# Fitting a nanobody to replication initiator protein A

How does a binder grip a surface that is part oil and part charge? This site on replication initiator protein A, from Enterobacterales, mixes aromatic and aliphatic side chains on helices with small, polar and acidic residues nearby. Covering the greasy parts can pay, but stripping water from a polar group costs energy unless it finds a new partner.

The target sequence: RESANWAFKTLYERSGSGGSFKKFCFFLRGIIKADDLPEYALCEEAGKDGPLLVMRHRNSSSEPLGGS

The starting nanobody: QVQLVESGGGVVQTGDSLMLSCTVSGHTSSVRVMGWFRQTPRKQREFVAAIIVVLDVAIYGNSVKGRFTVSRDNAKNMVYLRMNSLKPEDTAVYFCAVLTEFPPTVRAPEQYDYWGQGTQVTVSS

Predicted complex (target, then binder):
């Protein structure tokens, strides 16, 4: 699995829809900005029904081990 | 309410591996982030690792990146911290903690709602 995307709305619903959607989006954007997941690069893209989280797997067969 | 119980701490030697466990019980459907912190005397709690539940992804503190791995059991109520290549500097009381809200950061201990009692890890030189 090289990449996946999810609508922010869909992730919010999967999280149980607790708290406000605005706070949830702020939380996700903080994670995206930090960009410190070992396995995934994250970004936000515009989608038809609102913003999308795009997750791309960092580890590929072409990259050497021992990076981040 | 959520209850947390850590286990697996102990005394090991430099270079050893150790796995800590955290059992999460109570209102577990409200858990958004599962984290590990550690504390030595006279220091603030240091962020070690966290899992963001909805994404099932892990975040690590810089001092443990590459050496420690956080994971969840499929049952969703167990969290593990596998610690490899342990150093004397890793000696601390390790706490698991959970967040039930979506704060701006997962790295700040003051954001976490529920804490375990802690388990001591001691790494001999």
């Amino acid at each position: 699995r090289e990449s996946a995307n999810w609508a922010f709305k869909t992730l919010y619903e999967r999280s149980g829809s607790g708290g406000s959607f605005k706070k949830f989006c702020f939380f996700l954007r903080g994670i995206i900005k930090a960009d410190d997941l070992p396995e995934y690069a994250l970004c936000e893209e515009a989608g038809k029904d609102g913003p999308l989280l795009v997750m791309r797997h960092r580890n590929s067969s072409s990259e050497p081990l021992g990076g981040s | 309410q959520v209850q947390l119980v850590e286990s697996g701490g102990g005394v090991v030697q430099t270079g050893d591996s150790l796995m800590l466990s955290c059992t999460v019980s109570g209102h577990t459907s409200s858990v958004r982030v599962m984290g590990w912190f550690r504390q030595t005397p006279r220091k603030q709690r240091e962020f070690v690792a966290a899992i963001i539940v909805v994404l099932d992804v892990a975040i690590y503190g810089n001092s443990v990146k590459g050496r420690f791995t956080v994971s969840r059991d499929n049952a969703k109520n167990m969290v593990y911290l596998r610690m490899n290549s342990l150093k004397p500097e890793d000696t601390a009381v390790y706490f698991c903690a959970v967040l039930t809200e979506f704060p701006p950061t997962v790295r700040a201990p003051e954001q976490y709602d529920y804490w375990g009692q802690g388990t001591q890890v001691t790494v001999s030189s």

All structures and outcomes here come from computer prediction, not measurement, and real binding may differ. Numbering runs sequentially along each chain, without an antibody numbering scheme.

At the outset, the nanobody's CDR2 loop lies across target residues Leu11, Phe24, Ile31 and Leu37, while CDR3 reaches target Phe26, Phe27 and Asp36. Every mutation is in the nanobody, and each design is made from and compared with the best so far, the template.

## 1. Position 58

Problem: Does asparagine in place of Ala58 loosen the nanobody's hold?

Solution: No, the predicted hold is about the same. Both side chains only graze target Leu37 and Pro38, so this CDR2 position seems to offer the new amide little to do. The template stays.

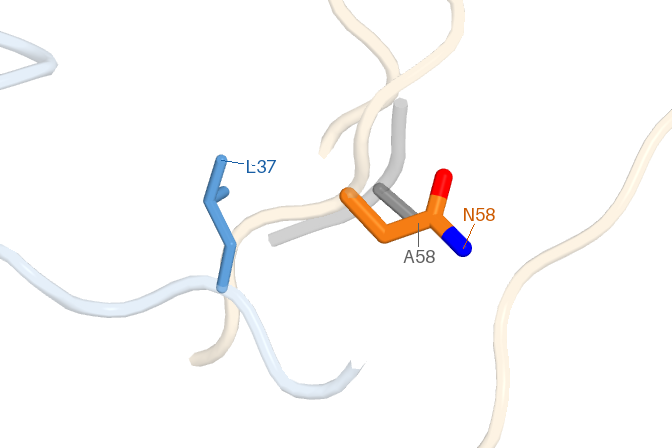
Asparagine in place of Ala58 near target Leu37, with the old side chain gray, the new one orange and the target blue. Here and below, any dashes link polar atoms that lie close in one sampled model; the description keeps to bonds found in a majority of the models.

## 2. Positions 102 and 103

Problem: What do tyrosine in place of Phe102 and valine in place of Pro103 do to affinity?

Solution: They leave predicted affinity about where it was. In CDR3, the tyrosine keeps the ring's contacts with target Phe24 and Phe27, reaches Lys23 and hydrogen-bonds to Ser15. The valine, however, only brushes target Phe27, where proline rested against it. Gains and losses may cancel, and neither mutation is kept.

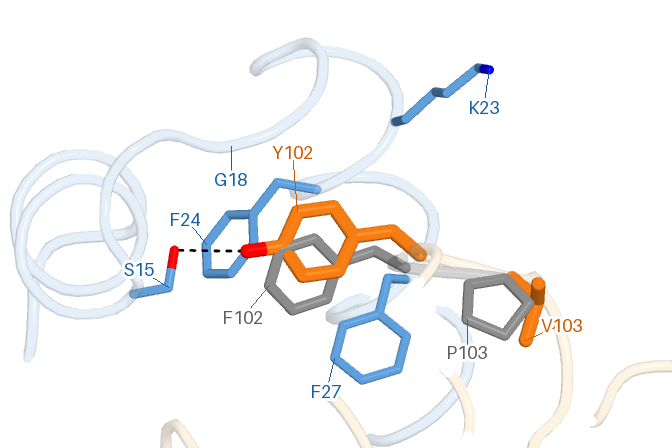
Tyrosine in place of Phe102 and valine in place of Pro103, with target Ser15, Lys23, Phe24 and Phe27.

## 3. Position 52

Problem: Does glutamate in place of Ile52 improve affinity?

Solution: No, predicted affinity drops sharply. The CDR2 isoleucine sits against target Phe27 and Ile31, and with glutamate the nanobody cannot be placed reliably. Burying a negative charge against two oily side chains is the likely penalty.

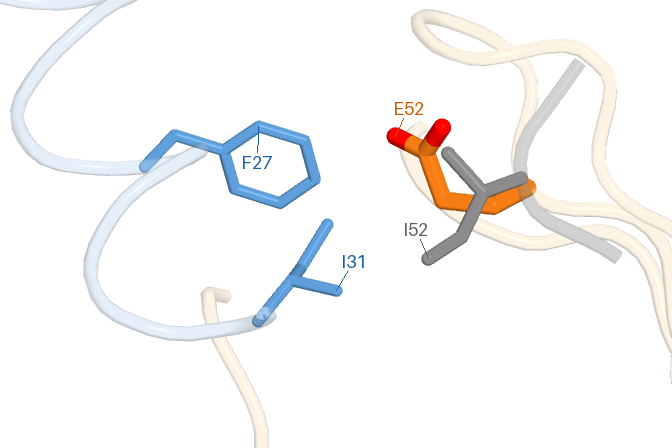
Glutamate in place of Ile52, with target Phe27 and Ile31.

## 4. Position 54

Problem: Does methionine in place of Val54 improve or worsen binding?

Solution: It worsens predicted binding. The CDR2 valine nestles among target Leu11, Arg14, Ser15 and Phe24, while the mutant has no trustworthy modelled position. Methionine is also hydrophobic, so its longer, more flexible shape may be the trouble.

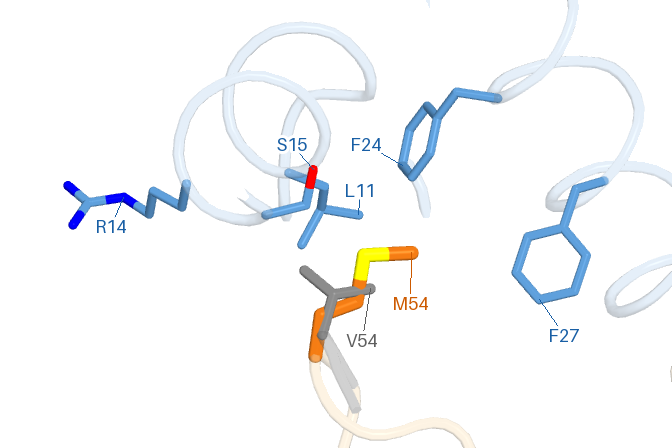
Methionine in place of Val54, with target Leu11, Arg14, Ser15 and Phe24.

## 5. Positions 103 and 104

Problem: Do valine in place of Pro103 and tyrosine in place of Pro104 weaken the hold?

Solution: No, the modelled hold becomes firmer. Valine again skims target Phe27. Tyrosine keeps the proline's contact with target Phe26 and extends over Gly30, while nanobody Ile59 picks up target Asp36. Extra coverage could help, as could freeing CDR3 from two rigid prolines, but the mutations share the credit. Both enter the template.

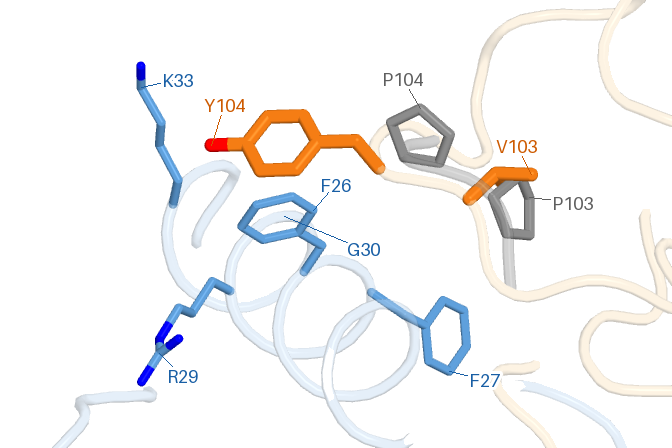
Valine in place of Pro103 and tyrosine in place of Pro104, with target Phe26, Phe27 and Gly30.

## 6. Positions 104 and 107

Problem: How do tryptophan in place of Tyr104 and lysine in place of Arg107 affect affinity?

Solution: Predicted affinity hardly moves. Tryptophan adds target Arg29 and Lys33 to the Phe26 and Gly30 contacts, and lysine preserves CDR3's salt bridge to target Asp36. Touching those long, probably exposed side chains may be worth little. The template is unchanged.

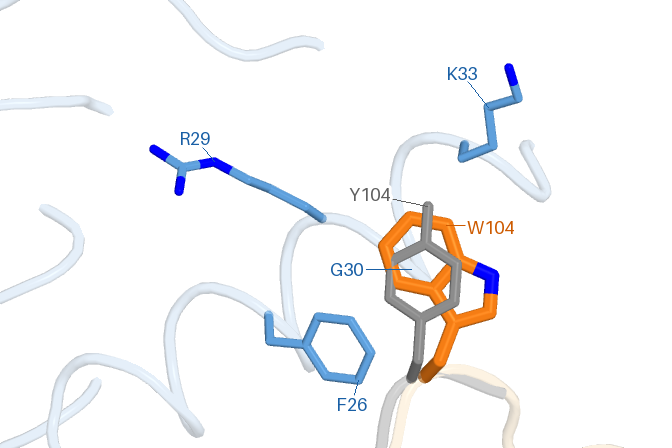
Tryptophan in place of Tyr104, with target Phe26, Arg29, Gly30 and Lys33.

## 7. Position 54

Problem: Does tyrosine in place of Val54 raise affinity?

Solution: No, computed affinity falls steeply. Valine fits against target Leu11 and Ser15, but tyrosine leaves the arrangement of the complex uncertain. As with methionine, a larger side chain seems hard to accommodate here.

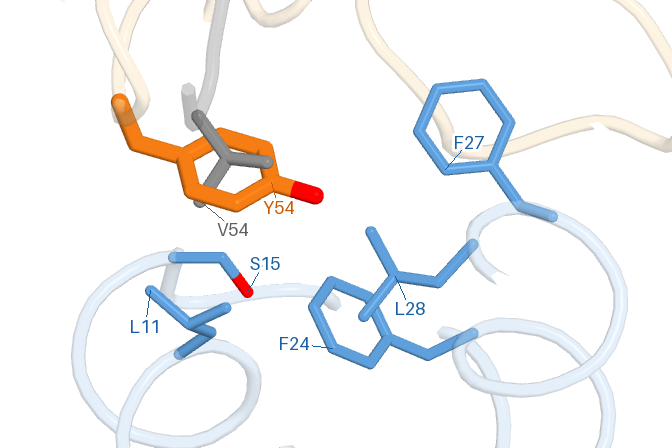
Tyrosine in place of Val54, with target Leu11, Ser15 and Phe24.

## 8. Positions 32 and 103

Problem: Do isoleucine in place of Arg32 and leucine in place of Val103 help or hurt binding?

Solution: They hurt predicted binding badly, and no dependable complex emerges. Arg32, in CDR1, hydrogen-bonds to the backbone of target Ser15, which an isoleucine side chain cannot do. Val103 has only a glancing contact with target Phe27, but leucine could disturb the loop. Either mutation may be responsible.

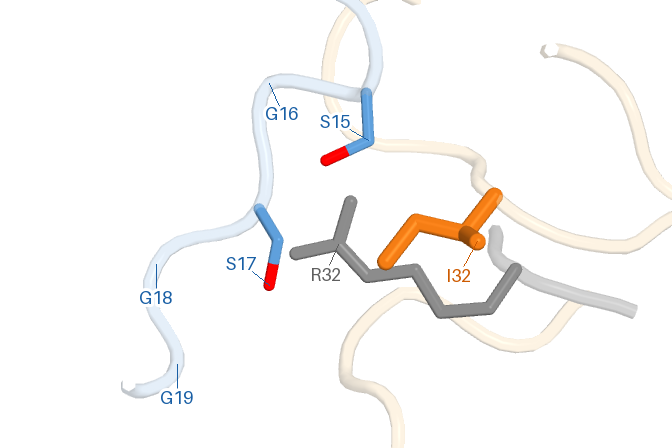
Isoleucine in place of Arg32, with target Ser15, Gly18 and Gly19.

## 9. Position 102

Problem: Does tryptophan in place of Phe102 reduce the nanobody's grip?

Solution: No, the predicted grip tightens. Tryptophan retains target Lys23, Phe24 and Phe27, adds Ser15 and Gly19, and hydrogen-bonds to the Gly18 backbone. A broad ring with an NH donor plausibly suits this border between helix and loop. Nanobody Val106 also reaches target Phe27, although Arg32 loses its bond to target Ser15. Trp102 joins the template.

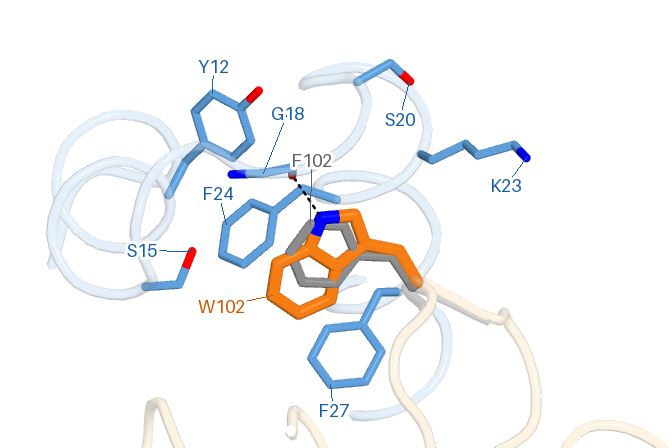
Tryptophan in place of Phe102, with target Ser15, Gly18, Lys23, Phe24 and Phe27.

## 10. Positions 54 and 59

Problem: What happens to affinity with threonine in place of both Val54 and Ile59?

Solution: Predicted affinity plunges, and the nanobody's placement becomes unreliable. Val54 meets target Leu11 and Ser15, while Ile59, also in CDR2, meets target Asp36 and Leu37. Threonine keeps their branching but brings a hydroxyl toward each leucine. That polarity may be costly at either position or both.

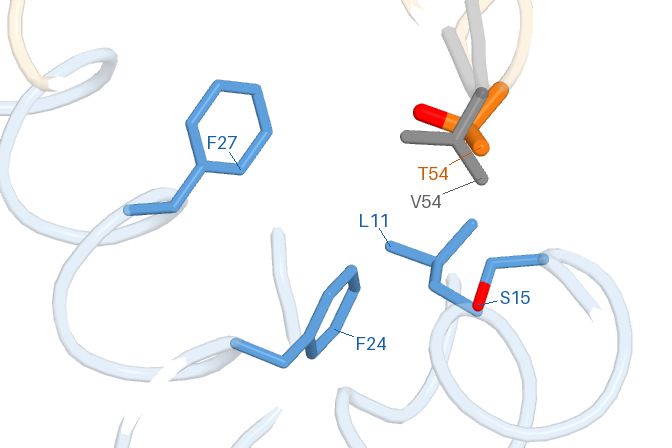
Threonine in place of Val54, with target Leu11, Ser15 and Phe24.

## 11. Position 57

Problem: Does serine in place of Val57 improve affinity?

Solution: Yes, predicted affinity improves. Valine touches target Leu37 and Tyr40, whereas serine touches only Leu37, so the contacts do not explain the gain. Perhaps this part of CDR2 is exposed enough to prefer a polar residue. Ser57 is carried forward.

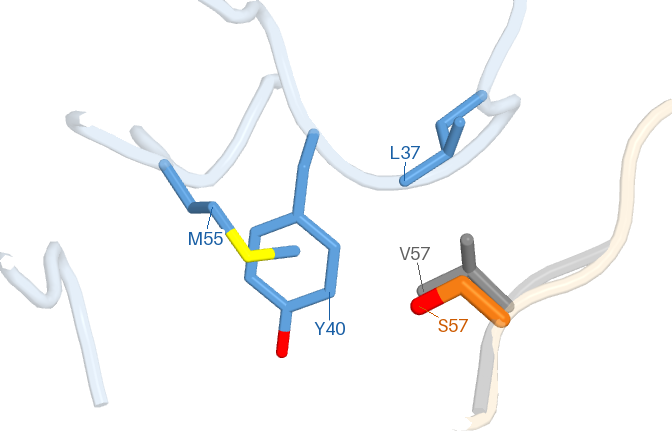
Serine in place of Val57, with target Leu37 and Tyr40.

## 12. Positions 52 and 54

Problem: Do phenylalanine in place of Ile52 and tryptophan in place of Val54 strengthen or weaken binding?

Solution: They greatly weaken modelled binding. Phenylalanine still meets target Phe27 and Ile31. Tryptophan keeps valine's contacts, spreads to target Arg14, Phe27, Leu28 and Ile31, and forms a backbone hydrogen bond with Arg14. But nanobody Val33, Leu55 and Tyr104 lose target Phe27, Leu11 and Gly30, respectively. The added bulk may be pushing the rest of the interface out of position.

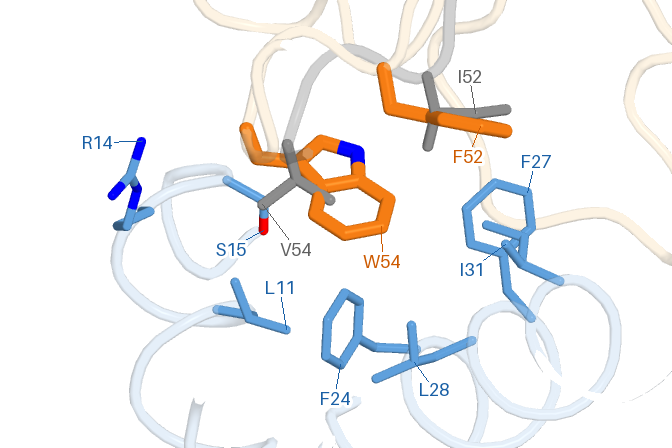
Phenylalanine in place of Ile52 and tryptophan in place of Val54, with target Leu11, Arg14, Phe24, Phe27 and Ile31.

## 13. Position 55

Problem: Does serine in place of Leu55 loosen the hold?

Solution: Yes, the predicted hold is much weaker, with no convincing arrangement of the two proteins. The CDR2 leucine lies against target Leu11 and Leu53. Serine is probably too short and too polar to cover that greasy patch.

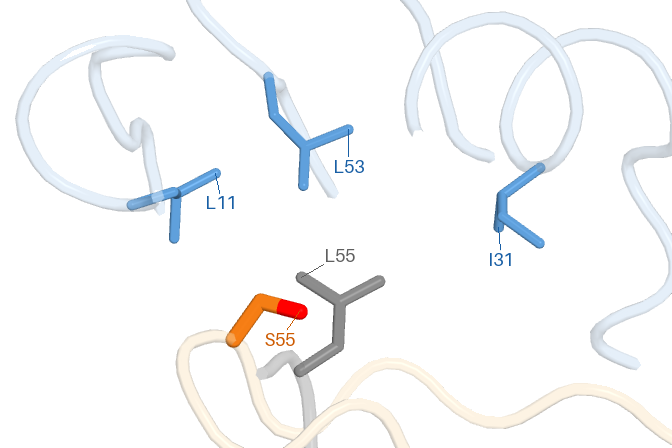
Serine in place of Leu55, with target Leu11 and Leu53.

## 14. Positions 32 and 54

Problem: What do serine in place of Arg32 and tyrosine in place of Val54 do to affinity?

Solution: They cut predicted affinity severely. Arginine grazes target Gly18 and Gly19, while serine finds no lasting partner. Tyrosine keeps target Leu11, Ser15 and Phe24 and adds a backbone hydrogen bond with Arg14. Although nanobody Trp102 gains contacts, Val33 and Ile52 both lose target Phe27, and Leu55 loses target Leu53. Tyrosine is the likelier cause, having fared badly alone in design 7.

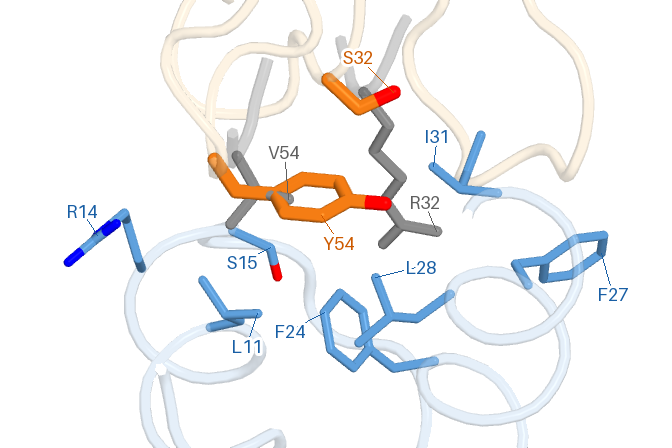
Serine in place of Arg32 and tyrosine in place of Val54, with target Leu11, Arg14, Ser15, Phe24 and Phe27.

## 15. Positions 57 and 107

Problem: Do arginine in place of Ser57 and tyrosine in place of Arg107 increase affinity?

Solution: Yes, computed affinity rises. Arginine keeps target Leu37 and regains Tyr40, perhaps using its hydrocarbon stem while its charge stays in water. Tyrosine trades the salt bridge to target Asp36 for a hydrogen bond and rests on Ala34. Nanobody Val106 gains target Ile31, while Leu55 loses target Leu53. The two mutations cannot be judged separately, and both enter the template.

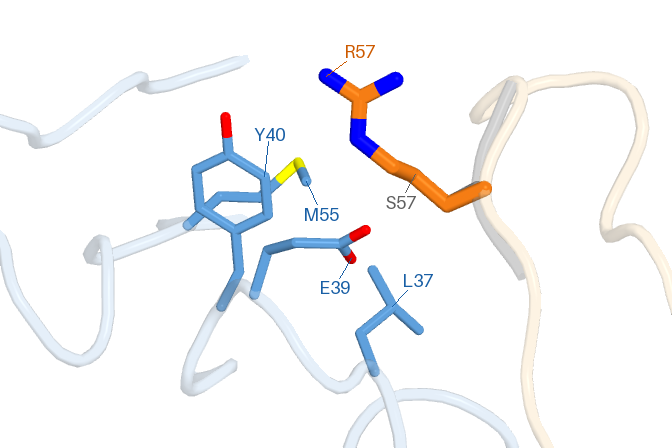
Arginine in place of Ser57, with target Leu37, Glu39 and Tyr40.

## 16. Positions 102 and 104

Problem: Do tyrosine in place of Trp102 and methionine in place of Tyr104 improve or worsen binding?

Solution: They worsen predicted binding. Tyrosine keeps target Lys23, Phe24 and Phe27 but hydrogen-bonds to Ser15 instead of the Gly18 backbone. Methionine holds target Phe26 and lets go of Gly30. Nanobody Val106 loses target Ile31, while Arg32 recovers its bond to target Ser15. Given design 9, losing tryptophan is a plausible cause, though not an isolated one.

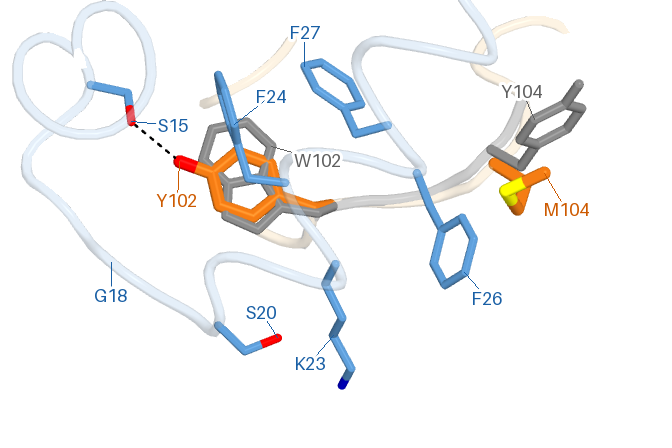
Tyrosine in place of Trp102 and methionine in place of Tyr104, with target Ser15, Gly18, Phe24, Phe26 and Phe27.

## 17. Position 104

Problem: Does alanine in place of Tyr104 weaken the hold?

Solution: No, the expected hold is essentially unaffected. Alanine gives up target Phe26 and only just reaches Gly30, while nanobody Trp102 adds target Gly19. The tyrosine ring appears dispensable, suggesting that design 5 may have owed more to removing proline. The template keeps Tyr104.

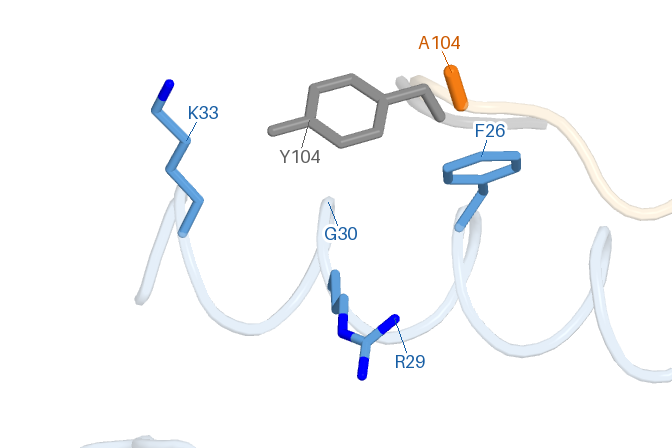
Alanine in place of Tyr104, with target Phe26 and Gly30.

## What this target wants

Design 15 is the best overall, with a confidently modelled interface and far better predicted binding than the start. It carries Arg57, Trp102, Val103, Tyr104 and Tyr107.

Its sequence: QVQLVESGGGVVQTGDSLMLSCTVSGHTSSVRVMGWFRQTPRKQREFVAAIIVVLDRAIYGNSVKGRFTVSRDNAKNMVYLRMNSLKPEDTAVYFCAVLTEWVYTVYAPEQYDYWGQGTQVTVSS

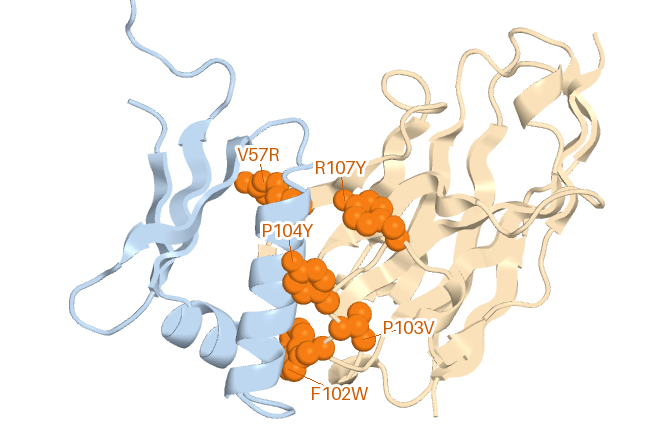
The final complex, with the target pale blue, the nanobody pale orange and side chains that differ from the start as orange spheres.

The predictions favor an aliphatic core in CDR2: nanobody Ile52 against target Phe27 and Ile31, Val54 against target Leu11 and Ser15, and Leu55 against target Leu11. Nanobody Val33 and Val106 help cover target Phe27, while Ile59 and Tyr60 meet target Leu37 and Pro38.

In CDR3, they favor tryptophan at 102, spanning target Phe24 and Phe27 and bonding to the Gly18 backbone. Nanobody position 104 accepts large or small side chains, and replacing the prolines at 103 and 104 together helps. Position 57 suits a polar residue, with arginine doing best alongside a Tyr107 that hydrogen-bonds to target Asp36.

The predictions argue against a negative charge at nanobody position 52, a small polar residue at 55 and anything bulkier than valine at 54. Replacing Arg32 or Ile59 also looks risky, though neither was changed alone. Above all, avoid adding contacts at the expense of the existing hydrophobic fit.